Interviewer: Let's start with the two sequences. The target is a RusA family crossover junction endodeoxyribonuclease from Actinomycetes, possibly one domain of it: MTTDTTLAVLDITVHGRPATQGSKTAFVVRPRNGRPRAVMREAGAVDLKPWREAVRSTAAEALHAASNGPWAPVSGPVTVVLTFALPKPASAPKRRRTWPVAARSGDVDKLARACLDALTDSGVWCDDAQVVALTAVKDYVGSEGHLLVPGVRVQVFRVLG
The starting binder is a minibinder of 63 residues: HRNEKFEEVLEEFPEDKRERIRNQVERFMEEGDLPKPVSEFSREELKKLFKIALEIDEFLRRQ

The two are predicted to dock like this:
Amino acid sequence: MTTDTTLAVLDITVHGRPATQGSKTAFVVRPRNGRPRAVMREAGAVDLKPWREAVRSTAAEALHAASNGPWAPVSGPVTVVLTFALPKPASAPKRRRTWPVAARSGDVDKLARACLDALTDSGVWCDDAQVVALTAVKDYVGSEGHLLVPGVRVQVFRVLG
Amino acid sequence: HRNEKFEEVLEEFPEDKRERIRNQVERFMEEGDLPKPVSEFSREELKKLFKIALEIDEFLRRQ
């Protein structure tokens, strides 16, 4: 399974602090009328919606700009490369190469999940089941070749053959 | 912001965008989003940063 190295369907950069597609969190709400009840909410939900919209709209705009008419979603297999740039904590060594491994940096698969969901909403493909290979990397901002501020580079390639 | 280089580069941007850029850069600094202190950015890095700041601001205004 080999992608053509010369042409991406999508190659965009999305700025913003990447958010994870997290687990749901239950907590008890105690209204003034006194009856407690459980409420379910997705962990990180406040940050997730703006981030997913940033990914979706940036992708959709790029797809539209590349098309001489309405964009038609890719119908065949694709590969995806996601390169996340995450904030570097002040406590990180300045002179030694380090990686974002603290729990607050987010699991790389959950960062990818949020992006794939947003990309589906962008119309790049019909269903993320079309993604047959995924490479996701998380690193700090300002590393060689990476963004100066938090964000993600998204590359989508058709699979030939 | 921190120095003369910052202000000189900012003046290369349209006057009506400068305060918006400054506000977004301040948010980057407050949130720890930058890889180094802004005073250590070159002029070229500042131009890139300000372009990004404006792109984010414009995105947020469309929501």
């Amino acid at each position: 399974m080999t992608t053509d190295t010369t042409l991406a369907v999508l190659d965009i950069t999305v700025h913003g602090r990447p958010a994870t597609q997290g687990s749901k969190t239950a907590f008890v709400v105690r209204p003034r009328n006194g009856r407690p009840r459980a409420v379910m909410r997705e962990a990180g939900a406040v940050d997730l919606k703006p981030w997913r919209e940033a990914v979706r709209s940036t992708a959709a705009e790029a797809l539209h700009a590349a098309s001489n008419g309405p964009w038609a979603p890719v119908s065949g297999p694709v590969t995806v490369v996601l390169t996340f740039a995450l904030p570097k904590p002040a406590s990180a060594p300045k002179r030694r190469r380090t990686w974002p491994v603290a729990a607050r940096s987010g699991d790389v698969d959950k960062l990818a999940r949020a992006c794939l969901d947003a990309l589906t909403d962008s119309g790049v493909w019909c269903d993320d089941a079309q993604v047959v290979a995924l490479t996701a990397v998380k690193d700090y901002v300002g590393s060689e070749g990476h963004l100066l501020v938090p964000g993600v580079r998204v590359q989508v390639f058709r699979v030939l053959g | 912001h921190r120095n003369e280089k910052f202000e000189e580069v900012l003046e290369e941007f349209p006057e009506d965008k400068r305060e918006r850029i400054r506000n977004q850069v301040e948010r980057f600094m407050e949130e720890g989003d930058l890889p180094k202190p802004v005073s250590e950015f070159s002029r070229e890095e500042l131009k890139k940063l300000f372009k990004i700041a404006l792109e984010i601001d414009e995105f947020l205004r469309r929501q």
Where on the target does this binder sit?

Designer: On a patch built from three pieces of the target. One is a helix, with P50, E53, A54, S57, T58 and E61 facing the binder. Another is H15 on a strand, running into G16 and R17 in a loop. The third is a set of loops with P87, K88, V141, G142, L148, V149 and P150. The binder answers with its second helix, the loop after it, and its third helix. Its F28 covers the target's V149, its D33 forms a salt bridge with R17, and its P35 rests on V141 and G142. On helix 3, the binder's I52 and I56 lie against H15, F59 against A54, and R62 pairs with E61. All of this, structures and binding effects alike, is computed rather than measured, and could be wrong.

Interviewer: The first mutant is L49F, on the binder's third helix. What is the effect on affinity?

Designer: Affinity is predicted to decrease, so the starting design stays the best design so far. L49 makes only slight contact with the target's V149. The swap puts a larger aromatic ring there, and the model can't place it with confidence. My inference is that there is little room for the extra bulk.

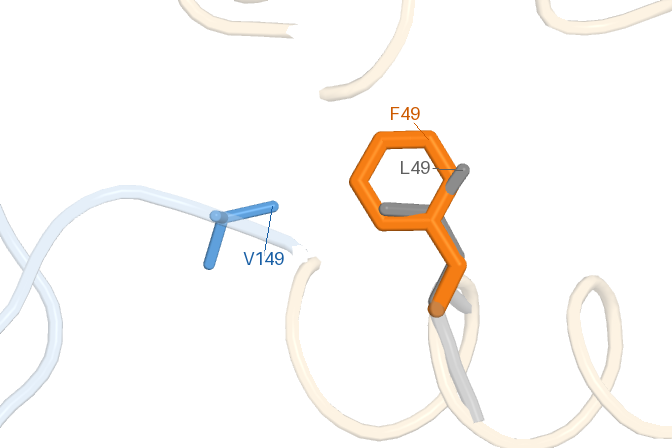
L49F beside the target's V149, with the old side chain in gray, the new one in orange and the target in blue, the mutant being laid onto the earlier design's pose. In every panel, a dashed line is a polar contact in that particular model; the text follows the consensus of the predictions, so the two can differ.

Interviewer: Next is a double mutant, D33V + I52L. D33 is in the loop after helix 2, and I52 is on helix 3. Does the pair bring stronger binding than the best design so far?

Designer: No, binding is predicted to weaken, and neither swap is kept. D33 holds a salt bridge with the target's R17 and touches P150, while I52 lies against H15 and V149. Neither replacement settles into a trustworthy position. Valine has no charge to offer R17, which probably hurts, but the two swaps come together and the loss can't be divided between them.

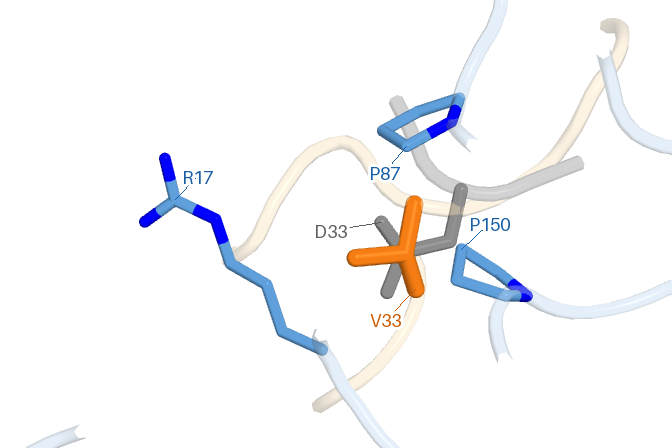
D33V, with the target's R17, P87 and P150.

Interviewer: Now F59Y, near the end of helix 3. How does it stack up against the best design so far?

Designer: Far ahead of it, by prediction, so Y59 is carried forward. F59 sits against the target's A54, and Y59 does the same. The listed contact doesn't change, so it doesn't explain a gain this large. Tyrosine keeps the aromatic ring and adds a polar hydroxyl, which may suit a helix surface that also carries E53, S57 and T58, but no new hydrogen bond is seen.

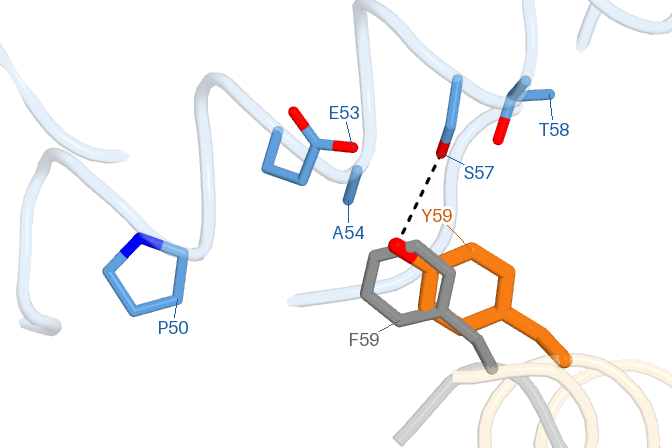
F59Y against the target's helix, with P50, E53, A54, S57 and T58.

Interviewer: One turn earlier on the same helix, I56R. Does the model show it tightening or loosening the complex?

Designer: It tightens the modelled complex, and R56 joins Y59 in the best design so far. I56 only rests against the target's H15. R56 still does that, and its side chain also hydrogen-bonds to the backbone of H15. The binder's E55 loses a hydrogen bond to H15 in the exchange. The likely reason for the net gain is that a long polar side chain can both cover H15 and bond to it, where isoleucine can only cover it.

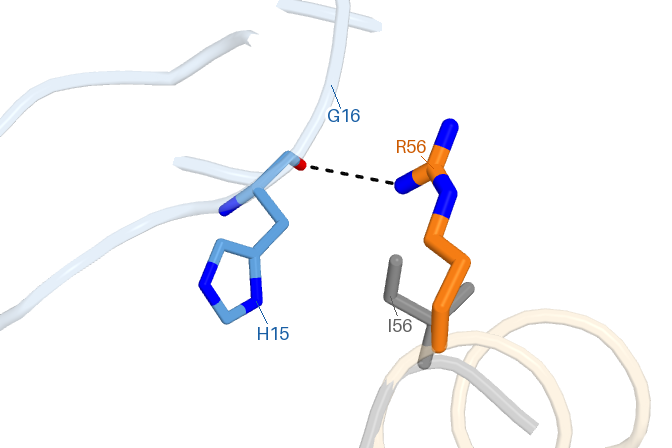
I56R, with the target's H15 and G16.

Interviewer: Back to the loop for D33L + E40D. Does the binder bind the target better with both?

Designer: No, much worse by prediction, and the best design so far is unchanged. D33 has its salt bridge with the target's R17, and E40 has one with the target's K94. Neither new side chain gets a confident position. Leucine can't pair with a positive charge, so losing the R17 bridge is a plausible cause. Aspartate keeps its charge but is shorter than glutamate, and this mutant alone can't say how much that matters.

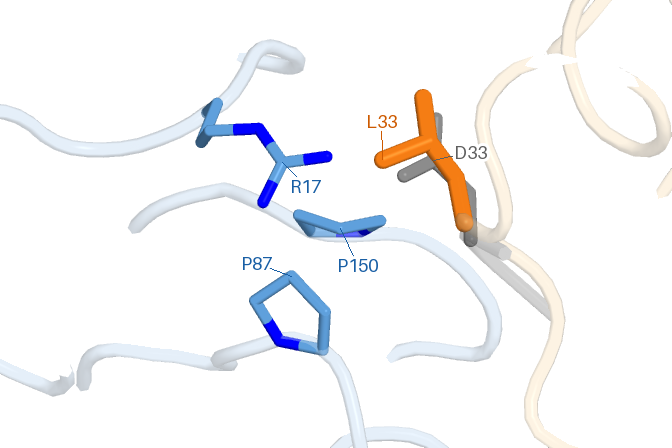
D33L, with the target's R17, P87 and P150.

Interviewer: E31Q, at the end of helix 2. Describe the binding consequence.

Designer: None, as far as the prediction can tell, so E31 stays for now. The contact here is a hydrogen bond from the binder's own backbone at position 31 to the target's R17, and it is still there with glutamine. Since the side chain doesn't make that bond, changing it would be expected to matter little.

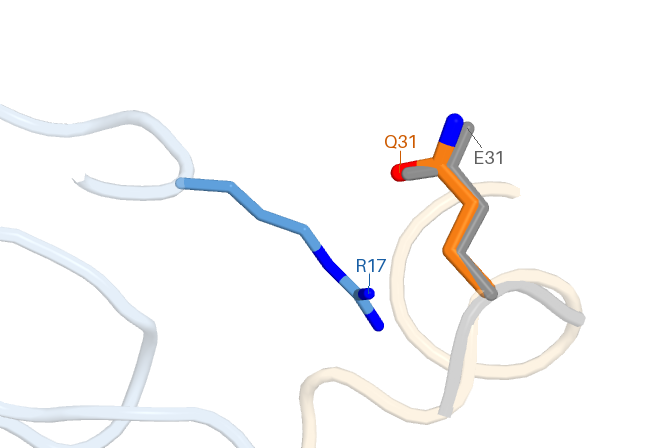
E31Q, with the target's R17.

Interviewer: The same position again, with a neighbor: E31T + L34M. What happens to affinity?

Designer: It is predicted to decrease by a large margin, and neither swap is kept. T31 still makes the backbone hydrogen bond to the target's R17. L34 grazes V141, L148 and V149, and M34 no longer reaches V141. The binder's P35 also loses its contact with L148. Those losses point toward the loop, but they are small beside the size of the drop, and the pair doesn't show which swap is responsible.

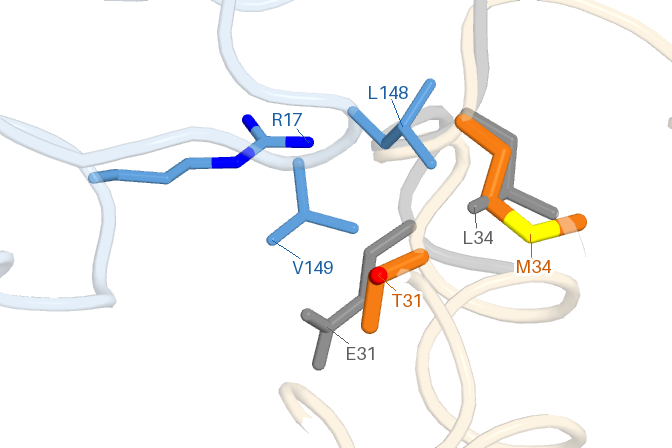
L34M and E31T, with the target's R17, L148 and V149.

Interviewer: I52F, on its own this time. Does it bring about stronger binding?

Designer: No, binding is predicted to weaken greatly, and I52 remains. This one is a caution against counting contacts. I52 touches the target's H15 and V149. F52 touches both and adds L148, and the binder's E55 gains a hydrogen bond to H15. On paper that looks richer, so the contacts don't explain the result. Perhaps the larger ring is simply too bulky here.

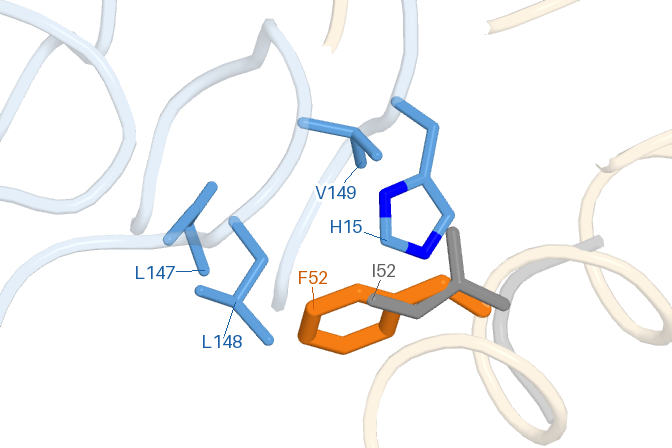
I52F, with the target's H15, L147, L148 and V149.

Interviewer: L49F returns, now paired with Y59N. How does that mutant compare with the best design so far?

Designer: Far behind it, according to the prediction, so L49 and Y59 both stay. L49 lightly touches the target's L148 and V149, and F49 again has no reliable placement. N59 has none either, so the ring against A54 is gone. Asparagine is smaller and not aromatic, which probably costs contact with the target's helix. L49F looked unfavorable alone in the starting design, so the blame may well be shared.

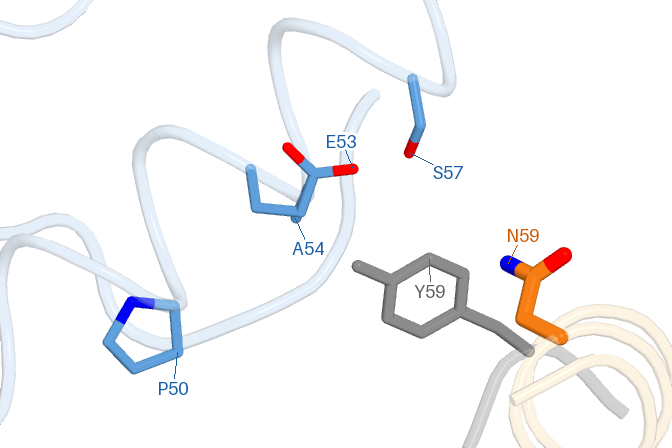
Y59N, with the target's P50, E53, A54 and S57.

Interviewer: R56F puts an aromatic ring where the arginine is. Tighter or looser?

Designer: Looser, in the model, and R56 stays. F56 still lies against the target's H15, but the hydrogen bond to H15's backbone disappears. Phenylalanine has no polar group to replace it. That fits the earlier gain from I56R: covering H15 seems to be worth less than covering it and bonding to it.

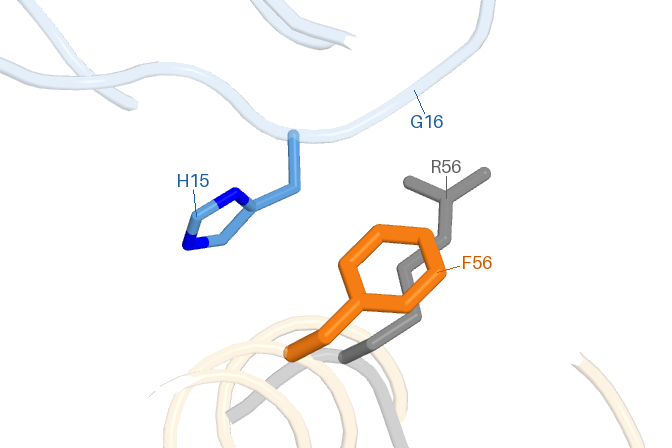
R56F, with the target's H15 and G16.

Interviewer: E40N, in the loop ahead of helix 3. Does the binder do better with it?

Designer: No, about the same by prediction, and E40 is retained. E40 forms a salt bridge with the target's K94, while N40 has no lasting contact with the target at all. Losing a salt bridge without a visible penalty suggests this one adds little, perhaps because it lies at the edge of the interface. It also makes D33L the likelier source of the trouble in D33L + E40D, though E40D is never tested alone.

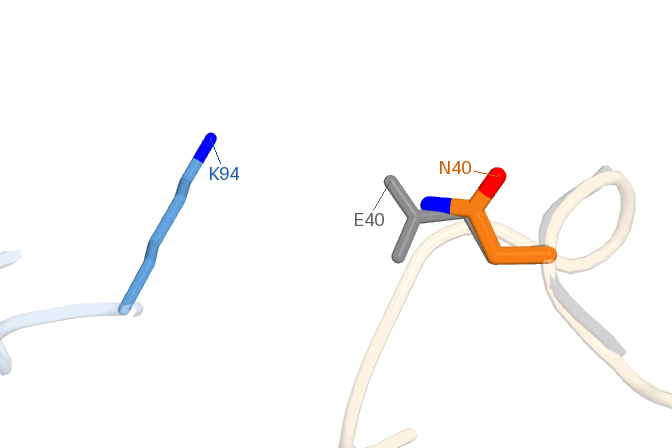
E40N, with the target's K94.

Interviewer: P35K, in the loop between the helices. A verdict on the consequence?

Designer: Decline, and a steep one by prediction, so P35 stays. In the best design so far, P35 sits against the target's V141, G142 and L148. The lysine can't be placed with confidence. A long, charged side chain is probably a poor match for a largely nonpolar surface that a compact proline covers well.

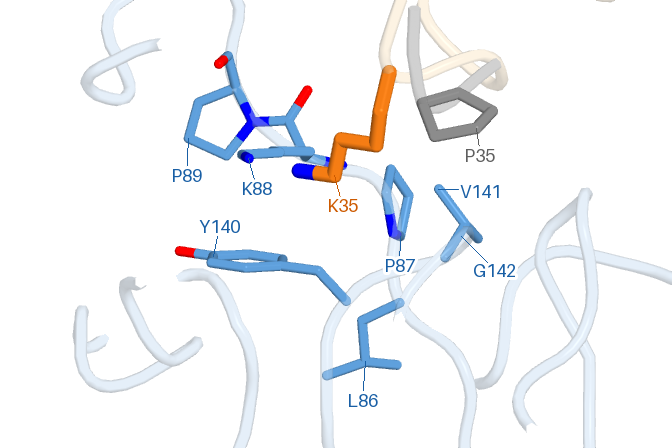
P35K, laid onto the earlier design's pose, with the target's L86, P87, K88, P89, Y140, V141 and G142.

Interviewer: Another double mutant, E31Q + I52S. What does it do to affinity?

Designer: Affinity is predicted to increase, and both swaps are carried forward. Q31 keeps the backbone hydrogen bond to the target's R17. S52 gives up I52's contact with V149 but stays against H15 and gains a hydrogen bond to it. E31Q alone made no discernible difference in this same background, so most of the gain probably belongs to I52S. A small polar side chain seems to suit the space beside H15, where the bulky phenylalanine did badly.

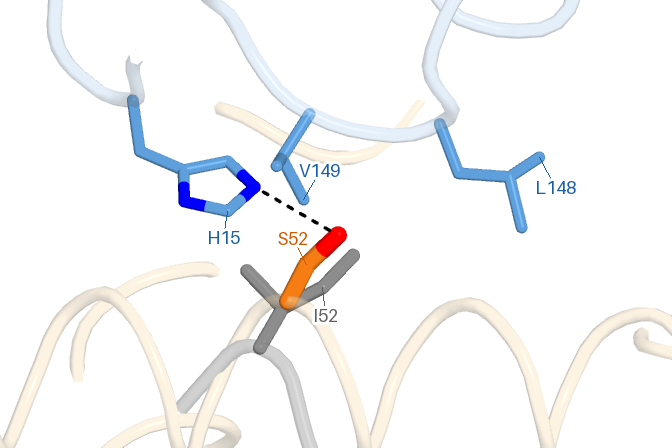
I52S, with the target's H15, L148 and V149.

Interviewer: F28G, on helix 2. Is binding stronger than with the best design so far?

Designer: No, it is predicted to be far weaker, and F28 stays. F28 covers the target's V149. Glycine has no side chain to do so, and the model has no confident placement for it. Losing that large nonpolar surface is the likely reason, though glycine can also loosen a helix.

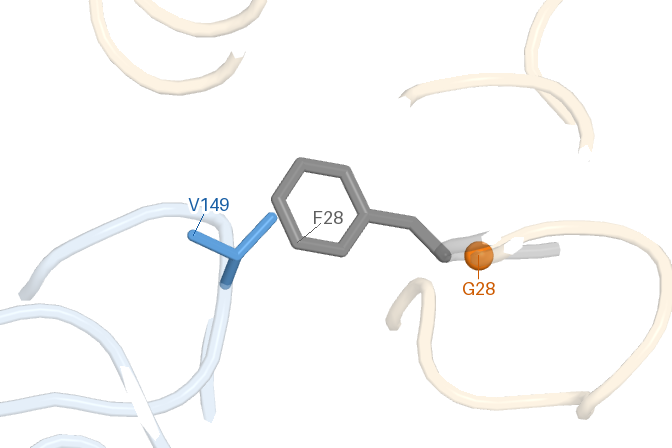
F28G, laid onto the earlier design's pose, with the target's V149.

Interviewer: Q31M takes position 31 from polar to greasy. How does it stack up?

Designer: Roughly level, by prediction, so Q31 stays. The backbone hydrogen bond to the target's R17 persists once more. Glutamate, glutamine and methionine all come out alike here, which supports the idea that the backbone does the work at this position.

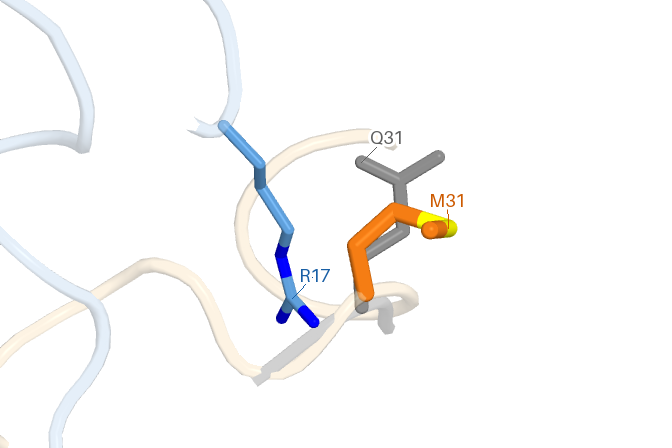
Q31M, with the target's R17.

Interviewer: F28E + G32I, one swap on helix 2 and one in the loop just after it. Tighter or looser?

Designer: Much looser in the model, and both original residues stay. F28's contact with the target's V149 is lost, and G32, which lightly touches R17, P87 and K88, becomes an isoleucine with no dependable position. A charged glutamate is a poor partner for V149, in keeping with the F28G result. What G32I adds can't be separated out.

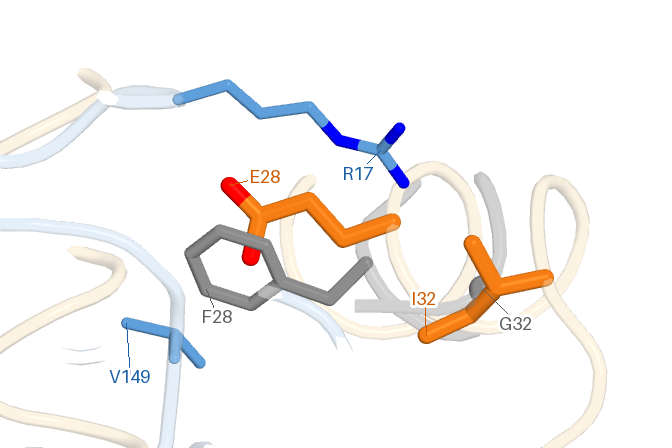
G32I and F28E, laid onto the earlier design's pose, with the target's R17 and V149.

Interviewer: F28E again, this time with R56I. Does the binder bind better?

Designer: No, much worse by prediction, and F28 and R56 stay. The contact with the target's V149 goes, and so does R56's hydrogen bond to the backbone of H15. Neither new side chain is placed reliably. Both losses would be expected to hurt, since isoleucine can't make that hydrogen bond, but their shares are unknown.

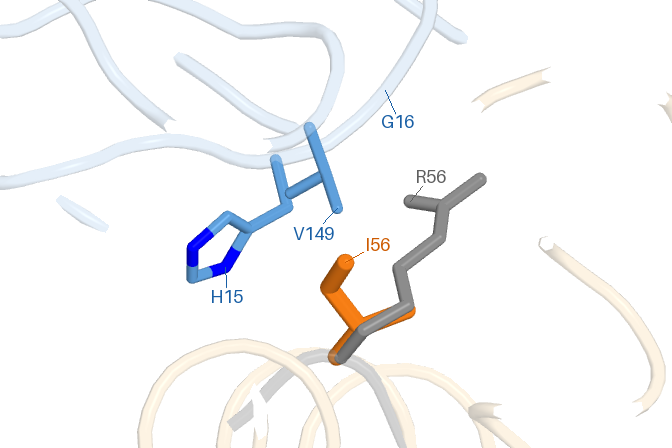
R56I, laid onto the earlier design's pose, with the target's H15, G16 and V149.

Interviewer: E55L + R62P, both on helix 3. The consequence?

Designer: Decline, again a large one by prediction, so neither is kept. E55 lies against the target's H15, and R62 forms a salt bridge with E61. Neither replacement has a trustworthy position. Proline can't pair with E61 and tends to disrupt helices, so it is a reasonable suspect, but E55L isn't tested apart from it.

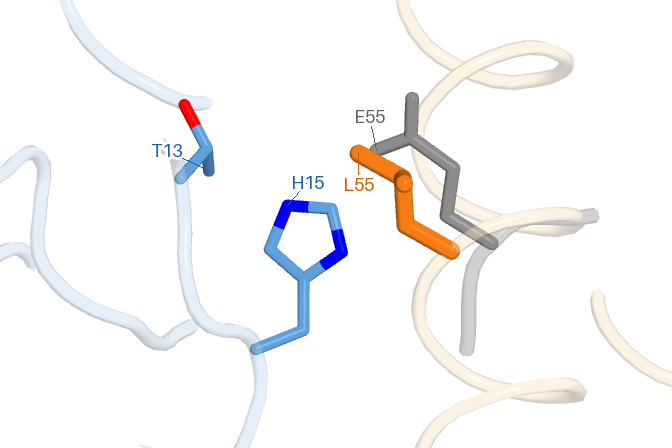
E55L, with the target's T13 and H15.

Interviewer: So where does the best design end up?

Designer: It carries four swaps from the start, E31Q + I52S + I56R + F59Y, and is predicted to bind far better than the starting design. Its sequence is: HRNEKFEEVLEEFPEDKRERIRNQVERFMEQGDLPKPVSEFSREELKKLFKSALERDEYLRRQ

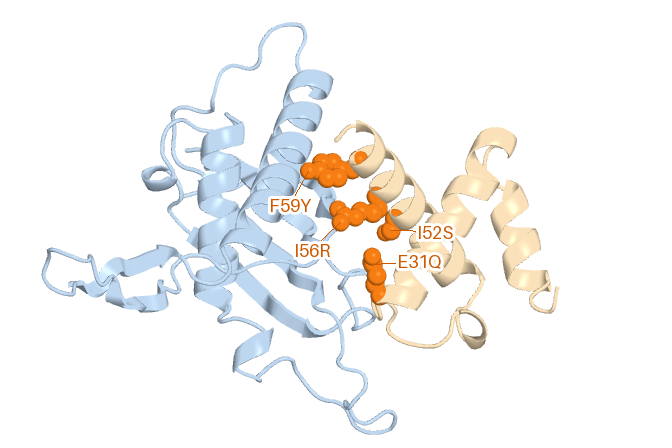
The whole final complex, with the target in pale blue, the binder in pale orange and the changed side chains as orange spheres.

Interviewer: What does this target want from a binder?

Designer: The predictions favor a different chemistry for each part of the site. Against the target's V149, they favor a large nonpolar side chain at position 28, since every mutant without F28 falls far behind. Against V141, G142 and L148, they favor the compact proline at 35 over a lysine.

Around H15, they favor polar side chains that can hydrogen-bond: arginine at 56, and probably a small serine at 52. Phenylalanine does worse at both positions. Against A54, they favor an aromatic ring at 59, with tyrosine well above phenylalanine for reasons the contacts don't show.

Charge pairing matters at some positions more than others. Keeping D33 opposite R17 looks wise, as does keeping R62 opposite E61, but both were changed only alongside other residues, so that advice is tentative. The E40 pairing with K94 looks dispensable. Position 31 tolerates several side chains, because its hydrogen bond to R17 comes from the backbone.

As for what to avoid, the predictions speak against a phenylalanine at 49 or 52, and against charge facing V149. They also warn against judging a swap by its number of contacts: I52F gains some and still does far worse.